Researcher: The target is high-potential iron-sulfur protein, with this sequence: MKTSRRHFLMLSVGMSSSLMLSRIAFADTADTLSEADPKAQAVGYKEDASMVDKAKFPAYTAGQTCANCSLFQGKATDTYGGCTLFGDKQVAARGWCSSYSNM

The starting binder is a nanobody of 124 residues: EVQLVESGGGLVQPGGSLRLSCAASGFPIDDYTISWVRQAPGKGLEWIGRININGNPLYNPSLESLVTISRDNSKNTLYLQMNSLRAEDTATYYCARLDFTELGYPGYHASYVWGQGTTVTVSS

Where do they meet?

Modeller: Every structure and every verdict on binding here is computed, not measured. Residues are numbered sequentially along each chain, without an antibody scheme.

The site is mostly loops. The binder's CDR2 lies along target residues N68 to K75, with R50, N52, N54 and N56 hydrogen bonding to that stretch of backbone. In CDR3, L98, F100 and Y108 cover a largely nonpolar patch made of target L71, T84 and L85. The binder's Y112 and framework residues W47 and W114 gather around the target's C-terminal M103.

Researcher: The first trial pairs I53M in CDR2 with P106G in CDR3. What happens?

Modeller: Computed binding goes up, so this becomes the parent, the design on which further mutations are made. M53 rests against target Q73 as isoleucine does, and adds a hydrogen bond to it from its own backbone. P106 only grazes target A42, and G106 grazes A42 and V43. Elsewhere, binder T33 gains a hydrogen bond to Q73, and binder E102 a salt bridge with target K39. An unbranched methionine and a flexible glycine may let the loops settle, but neither can be credited alone.

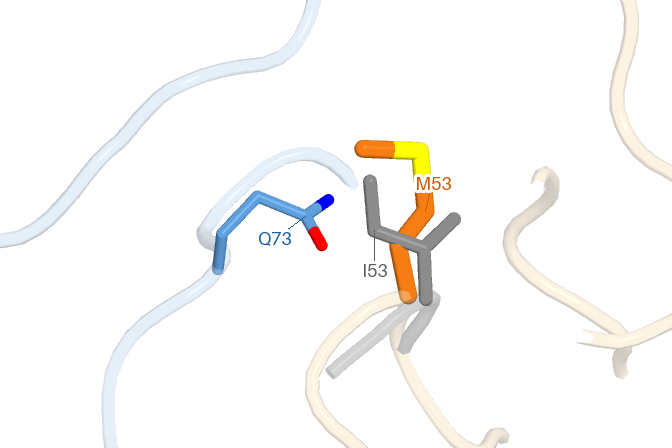
I53M beside target Q73, with the old side chain in gray, the new one in orange and the target in blue. The close-ups each come from a single predicted structure, whose polar contacts are dashed; only those that persist from model to model count as bonds in the text.

Researcher: What about an aromatic ring at the same position, M53Y?

Modeller: Computed binding goes down, and M53 stays. The variant has no reliable pose, so I can't say what becomes of methionine's contacts with target Q73. A broad, rigid ring may fit there less easily than an aliphatic chain.

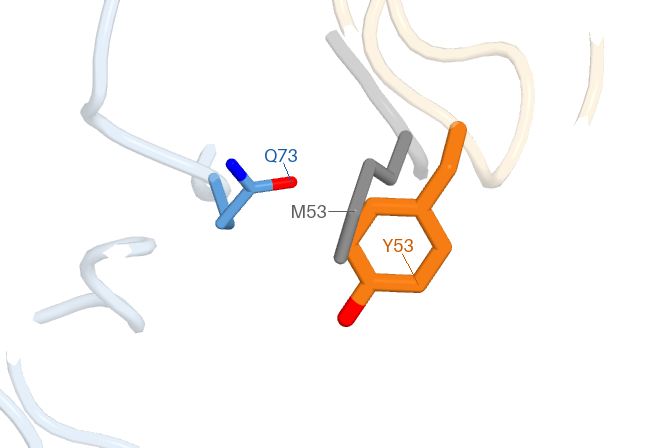
M53Y with target Q73.

Researcher: And tyrosine one position along, N54Y?

Modeller: That also takes computed binding down. In the parent, N54 hydrogen bonds to the backbone of target Q73. Tyrosine's placement is uncertain, though its bulk could be awkward so close to the target's main chain.

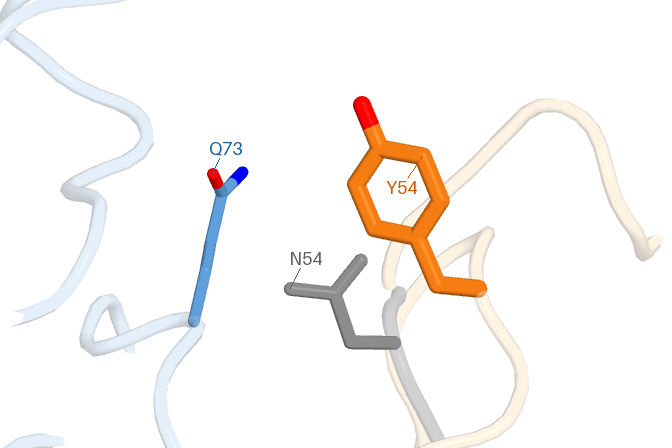
N54Y with target Q73.

Researcher: How do N52S and N56D fare together in CDR2?

Modeller: Computed binding falls. The parent's N52 bonds to the backbone of target F72, Q73 and G74, while N56 bonds to that of Q73 and G74 and lies against G74 and K75. Serine is shorter, and aspartate lacks the amide that donates hydrogen bonds to carbonyls. Either could matter, but no dependable structure shows which.

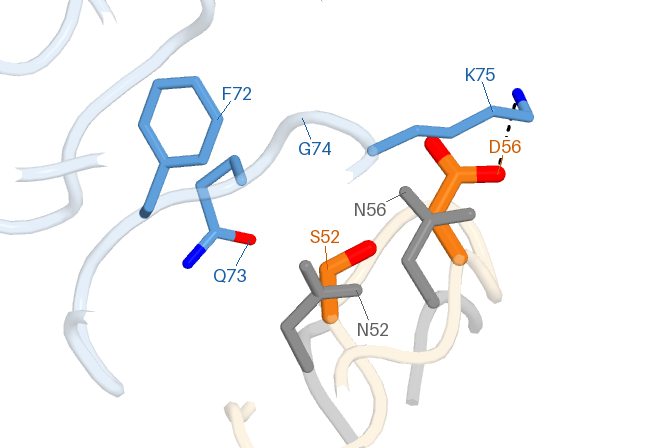
N52S and N56D along target F72, Q73, G74 and K75.

Researcher: Suppose the pair is M53A and N56Q.

Modeller: Computed binding goes down, and the pose is unresolved. Alanine removes most of the side chain that meets target Q73. Glutamine keeps the amide of N56 but carries it farther out, perhaps overshooting the backbone of target Q73 and G74. The two effects can't be separated.

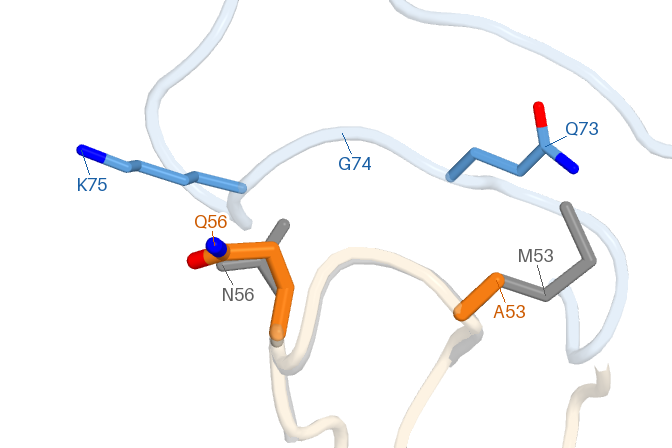
M53A and N56Q near target Q73, G74 and K75.

Researcher: What comes of T33G in CDR1 with R50Y in CDR2?

Modeller: A large drop in computed binding. In the parent, T33 hydrogen bonds to target Q73, and R50 lies against target S70 while bonding to the backbone of C69 and F72. Arginine's long reach and hydrogen bond donors suit exposed loop carbonyls. Tyrosine can't reproduce that arrangement, and glycine loses threonine's hydroxyl. This is inference from the parent, since the variant can't be placed with confidence.

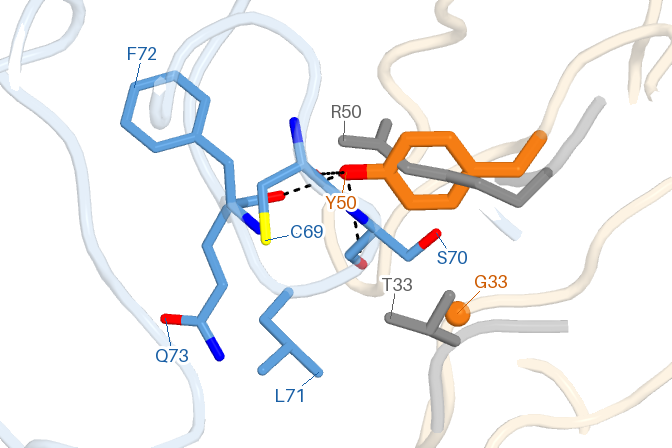
T33G and R50Y with the target stretch from C69 to Q73.

Researcher: This trial shortens side chains in CDR2 and CDR3, with N56S and E102D.

Modeller: Computed binding is down against the parent. Serine might fall short of the backbone of target Q73 and G74, and aspartate keeps the charge of E102 but might not reach target K39. Without a trustworthy pose, both remain guesses.

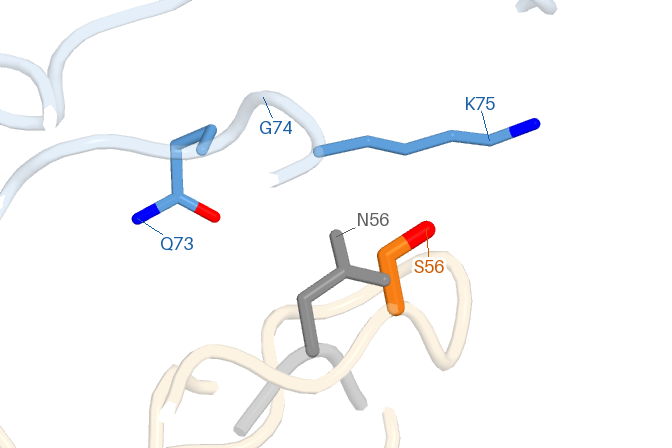
N56S beside target Q73, G74 and K75.

Researcher: What does a larger residue do in CDR1, with S35F?

Modeller: Computed binding holds about level, and the parent keeps serine. S35 just brushes target M103, whereas phenylalanine sits against both M103 and S70. Binder R50 meanwhile loses its own packing with S70, so the ring may merely trade one contact for another.

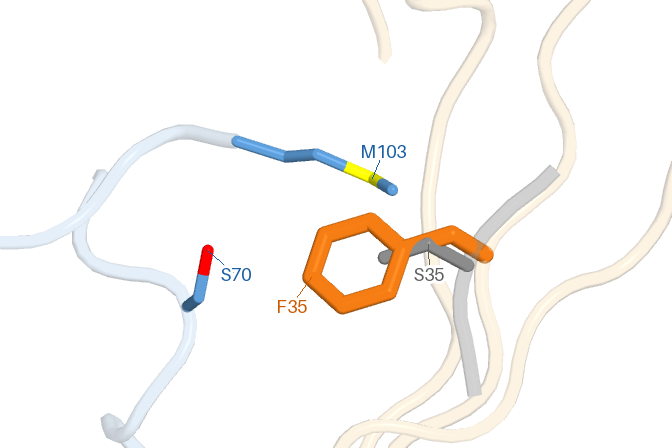
S35F with target S70 and M103.

Researcher: And N52S on its own?

Modeller: Computed binding goes down. Serine still touches target Q73, but asparagine's hydrogen bonds to the backbone of F72, Q73 and G74 are gone. This single mutation suggests that position 52 needs a polar group with enough reach to meet that backbone.

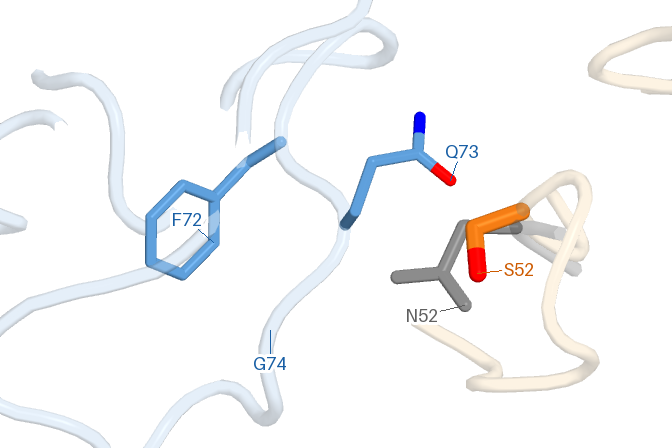
N52S with target F72, Q73 and G74.

Researcher: L98S puts a small polar residue into CDR3. Does it matter?

Modeller: Computed binding hardly moves, so L98 remains. In this parent the leucine only skims target L71, while serine hydrogen bonds to the backbone of target M103. Little packing is lost, and the new bond may only repay the cost of taking a hydroxyl out of water.

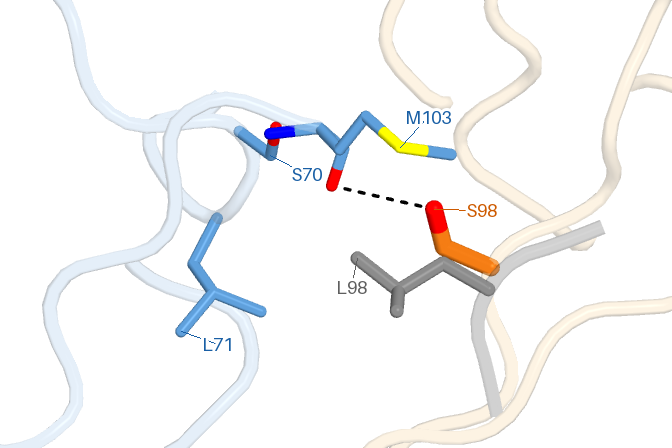
L98S among target S70, L71 and M103.

Researcher: How about N54E in CDR2 together with Y112I in CDR3?

Modeller: There is no real change in computed binding, and neither is carried forward. E54 leans on target Q73 in place of asparagine's bond to its backbone, and I112 contacts target M103 as tyrosine does. Unless the effects cancel, neither that hydrogen bond nor the aromatic ring seems essential.

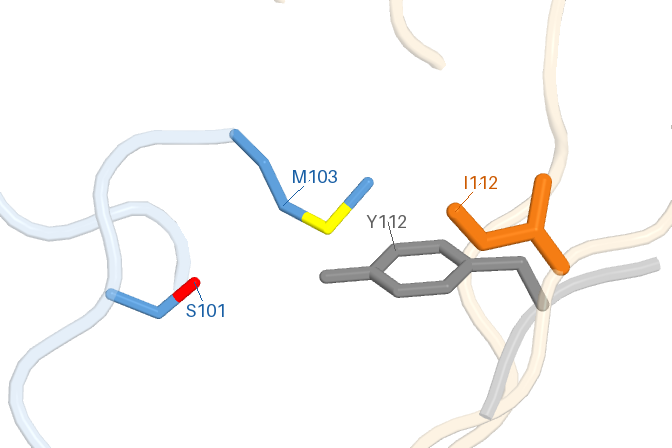
Y112I beside target S101 and M103.

Researcher: What follows from L58H in CDR2?

Modeller: Computed binding goes up, making this the new parent. Leucine lies against target N68, but histidine meets F72 and A76 and hydrogen bonds to the backbone of G74. Its ring offers both a flat surface and polar nitrogens, which plausibly suits an exposed loop.

The whole pose shifts too. Binder S35 gains a bond to the backbone of target M103, binder L98 settles against target S70, and R50 exchanges its backbone partner F72 for N68. Binder W47 leaves target N102, and the salt bridge from E102 to target K39 is lost. The gain may belong to this rearrangement as a whole.

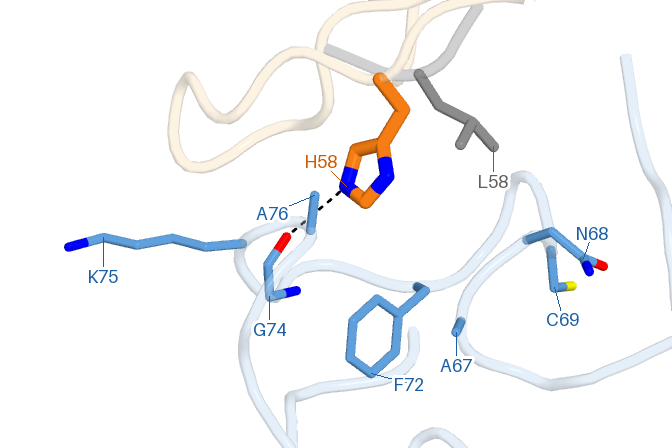
L58H with target residues including N68, F72, G74 and A76.

Researcher: Back in CDR3, what does G106N do?

Modeller: It leaves computed binding about where it is, and glycine stays. G106 has only glancing contact with target A42 and V43, in a helix, and asparagine has the same with A42. This position appears to sit at the rim, where a side chain adds little.

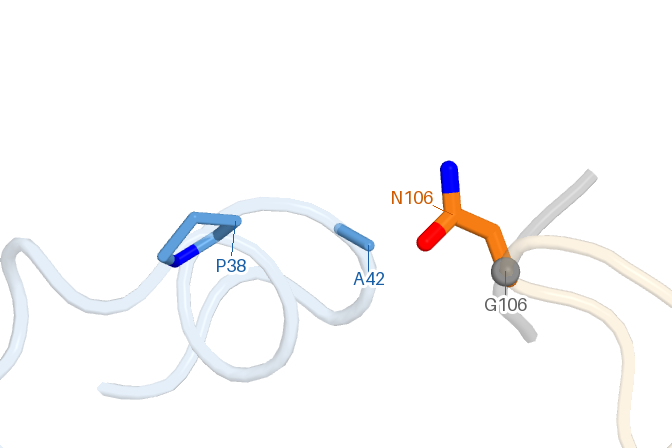
G106N near target P38 and A42.

Researcher: And F100V, in the same loop?

Modeller: Computed binding rises, and V100 joins the parent. Phenylalanine presses against target T84 and L85, whereas valine scarcely reaches L71 and L85. Binder T33 also loses a hydrogen bond to the backbone of target S70. These contacts don't explain the improvement.

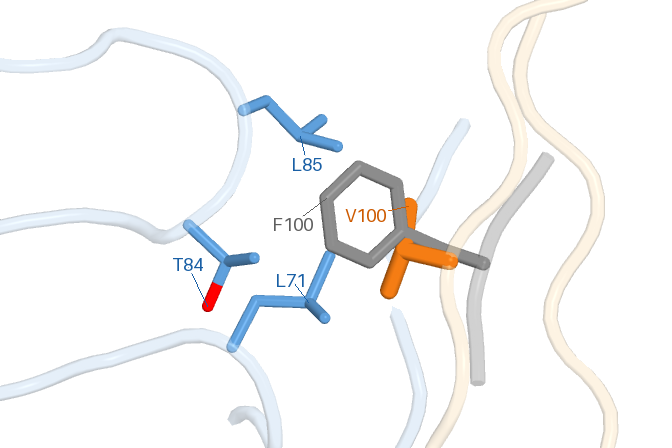
F100V with target L71, T84 and L85.

Researcher: Take two alanines, P28A in CDR1 and H58A in CDR2.

Modeller: Computed binding goes down sharply. Position 28 has no consistent target contact with either residue. A58 gives up histidine's bond to the backbone of target G74 and its contact with A76, and merely brushes A67 and N68. The pose shifts, undoing the gains at binder S35, R50 and L98 that accompany H58, while W47 returns to target N102 and R50 to target F72. That points to H58A, although an effect of P28A on loop shape can't be excluded.

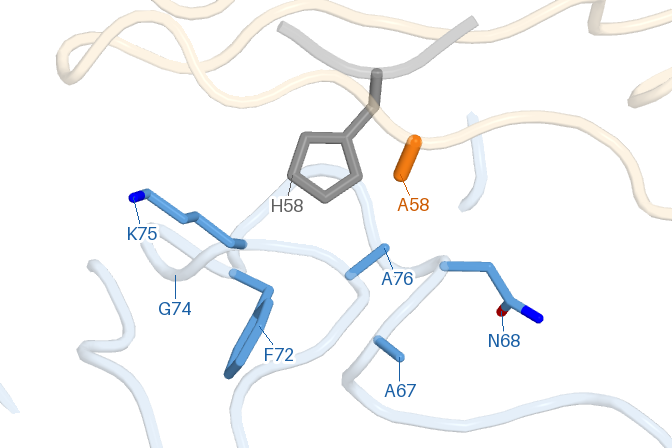
H58A with target residues including A67, N68, G74 and A76.

Researcher: What about N52D in CDR2 with Y108A in CDR3?

Modeller: Computed binding goes up, and both pass into the parent. Aspartate, similar in size to asparagine, keeps the contact with target Q73 and the bond to the G74 backbone, but loses those to F72 and Q73. Binder N54 and N56 also lose their bonds to the Q73 backbone.

Y108 lies against target V43 and L85. Alanine keeps L85 and hydrogen bonds through its own backbone to target S99, while binder V100 now sits against target L71. A smaller residue may let CDR3 approach more closely, but this trial alone can't divide the credit.

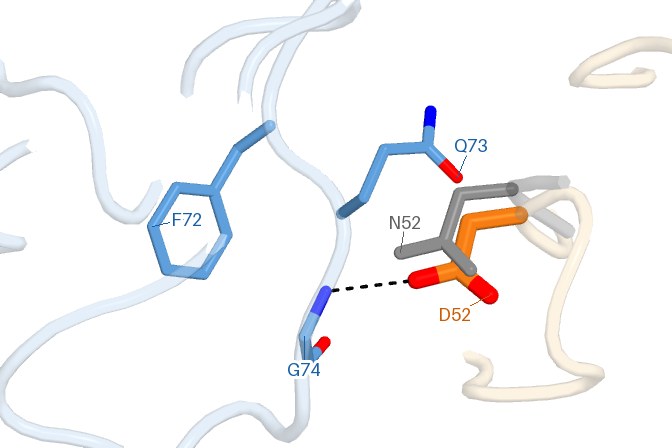
N52D beside target F72, Q73 and G74.

Researcher: How does R50Q in CDR2 fare with E102M in CDR3?

Modeller: Computed binding goes down a long way. The parent's R50 bonds to the backbone of target N68 and C69 and rests on S70, while E102 lies against target L85. The variant's pose is too uncertain to read. Glutamine is shorter than arginine and uncharged, so it may not hold those carbonyls, but E102M could share the blame.

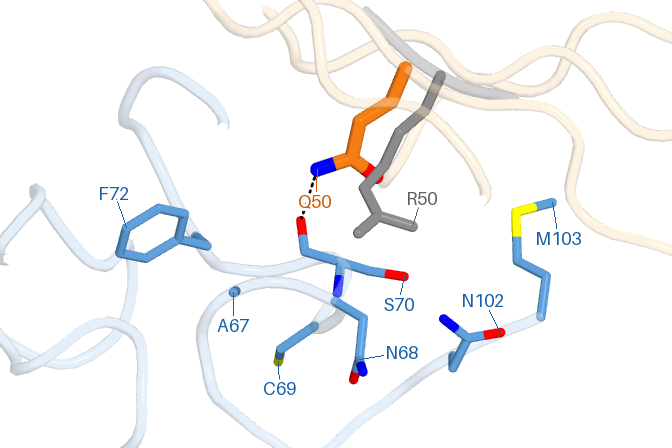
R50Q with target residues including N68, C69 and S70.

Researcher: What if A108Y restores the tyrosine while D52 stays?

Modeller: Computed binding goes down, so the parent keeps A108. Tyrosine regains target V43 but loses the backbone bond to S99, and binder V100 moves from target L71 to T84. Alanine is therefore favored in this background, possibly because the ring holds the main chain away from S99. Whether N52D helps by itself remains open.

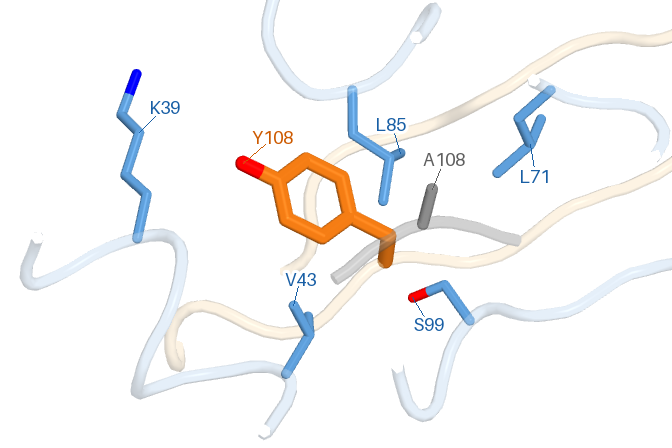
A108Y with target residues including V43, L71, L85 and S99.

Researcher: Which design ranks highest overall?

Modeller: The one carrying N52D, I53M, L58H, F100V, P106G and Y108A. Its computed binding is far above that of the start, and its interface is predicted with confidence. Its sequence is: EVQLVESGGGLVQPGGSLRLSCAASGFPIDDYTISWVRQAPGKGLEWIGRIDMNGNPHYNPSLESLVTISRDNSKNTLYLQMNSLRAEDTATYYCARLDVTELGYGGAHASYVWGQGTTVTVSS

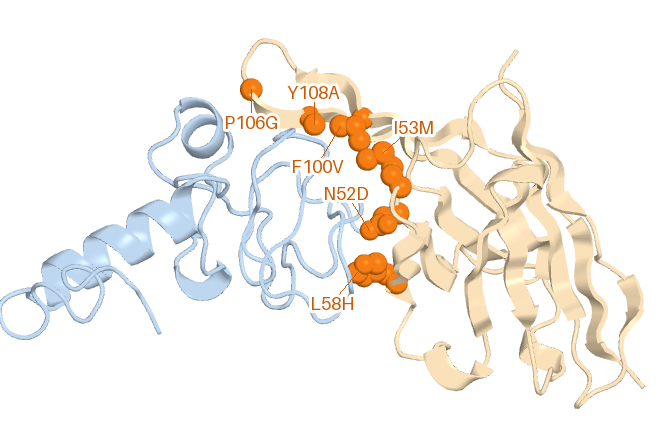
The whole final complex, with the target in pale blue, the binder in pale orange and the side chains that differ from the start as orange spheres.

Researcher: What does this target want from a binder?

Modeller: The predictions favor polar CDR2 side chains that reach the target's backbone between N68 and G74. That means histidine at 58, asparagine or aspartate at 52, and probably arginine at 50 and asparagine at 56, although those two are only ever replaced alongside other mutations. Binder M53 and T33 meet target Q73.

In CDR3 they favor small nonpolar residues, with V100 against target L71 and A108 against target L85. Binder V37, W47, Y112 and W114 supply nonpolar surface around target M103, while binder S35 bonds to its backbone.

They argue against tyrosine at 53, 54 or 108, phenylalanine at 100 and serine at 52. The steepest computed losses come in variants that give up R50 or H58, so those are the side chains to keep first.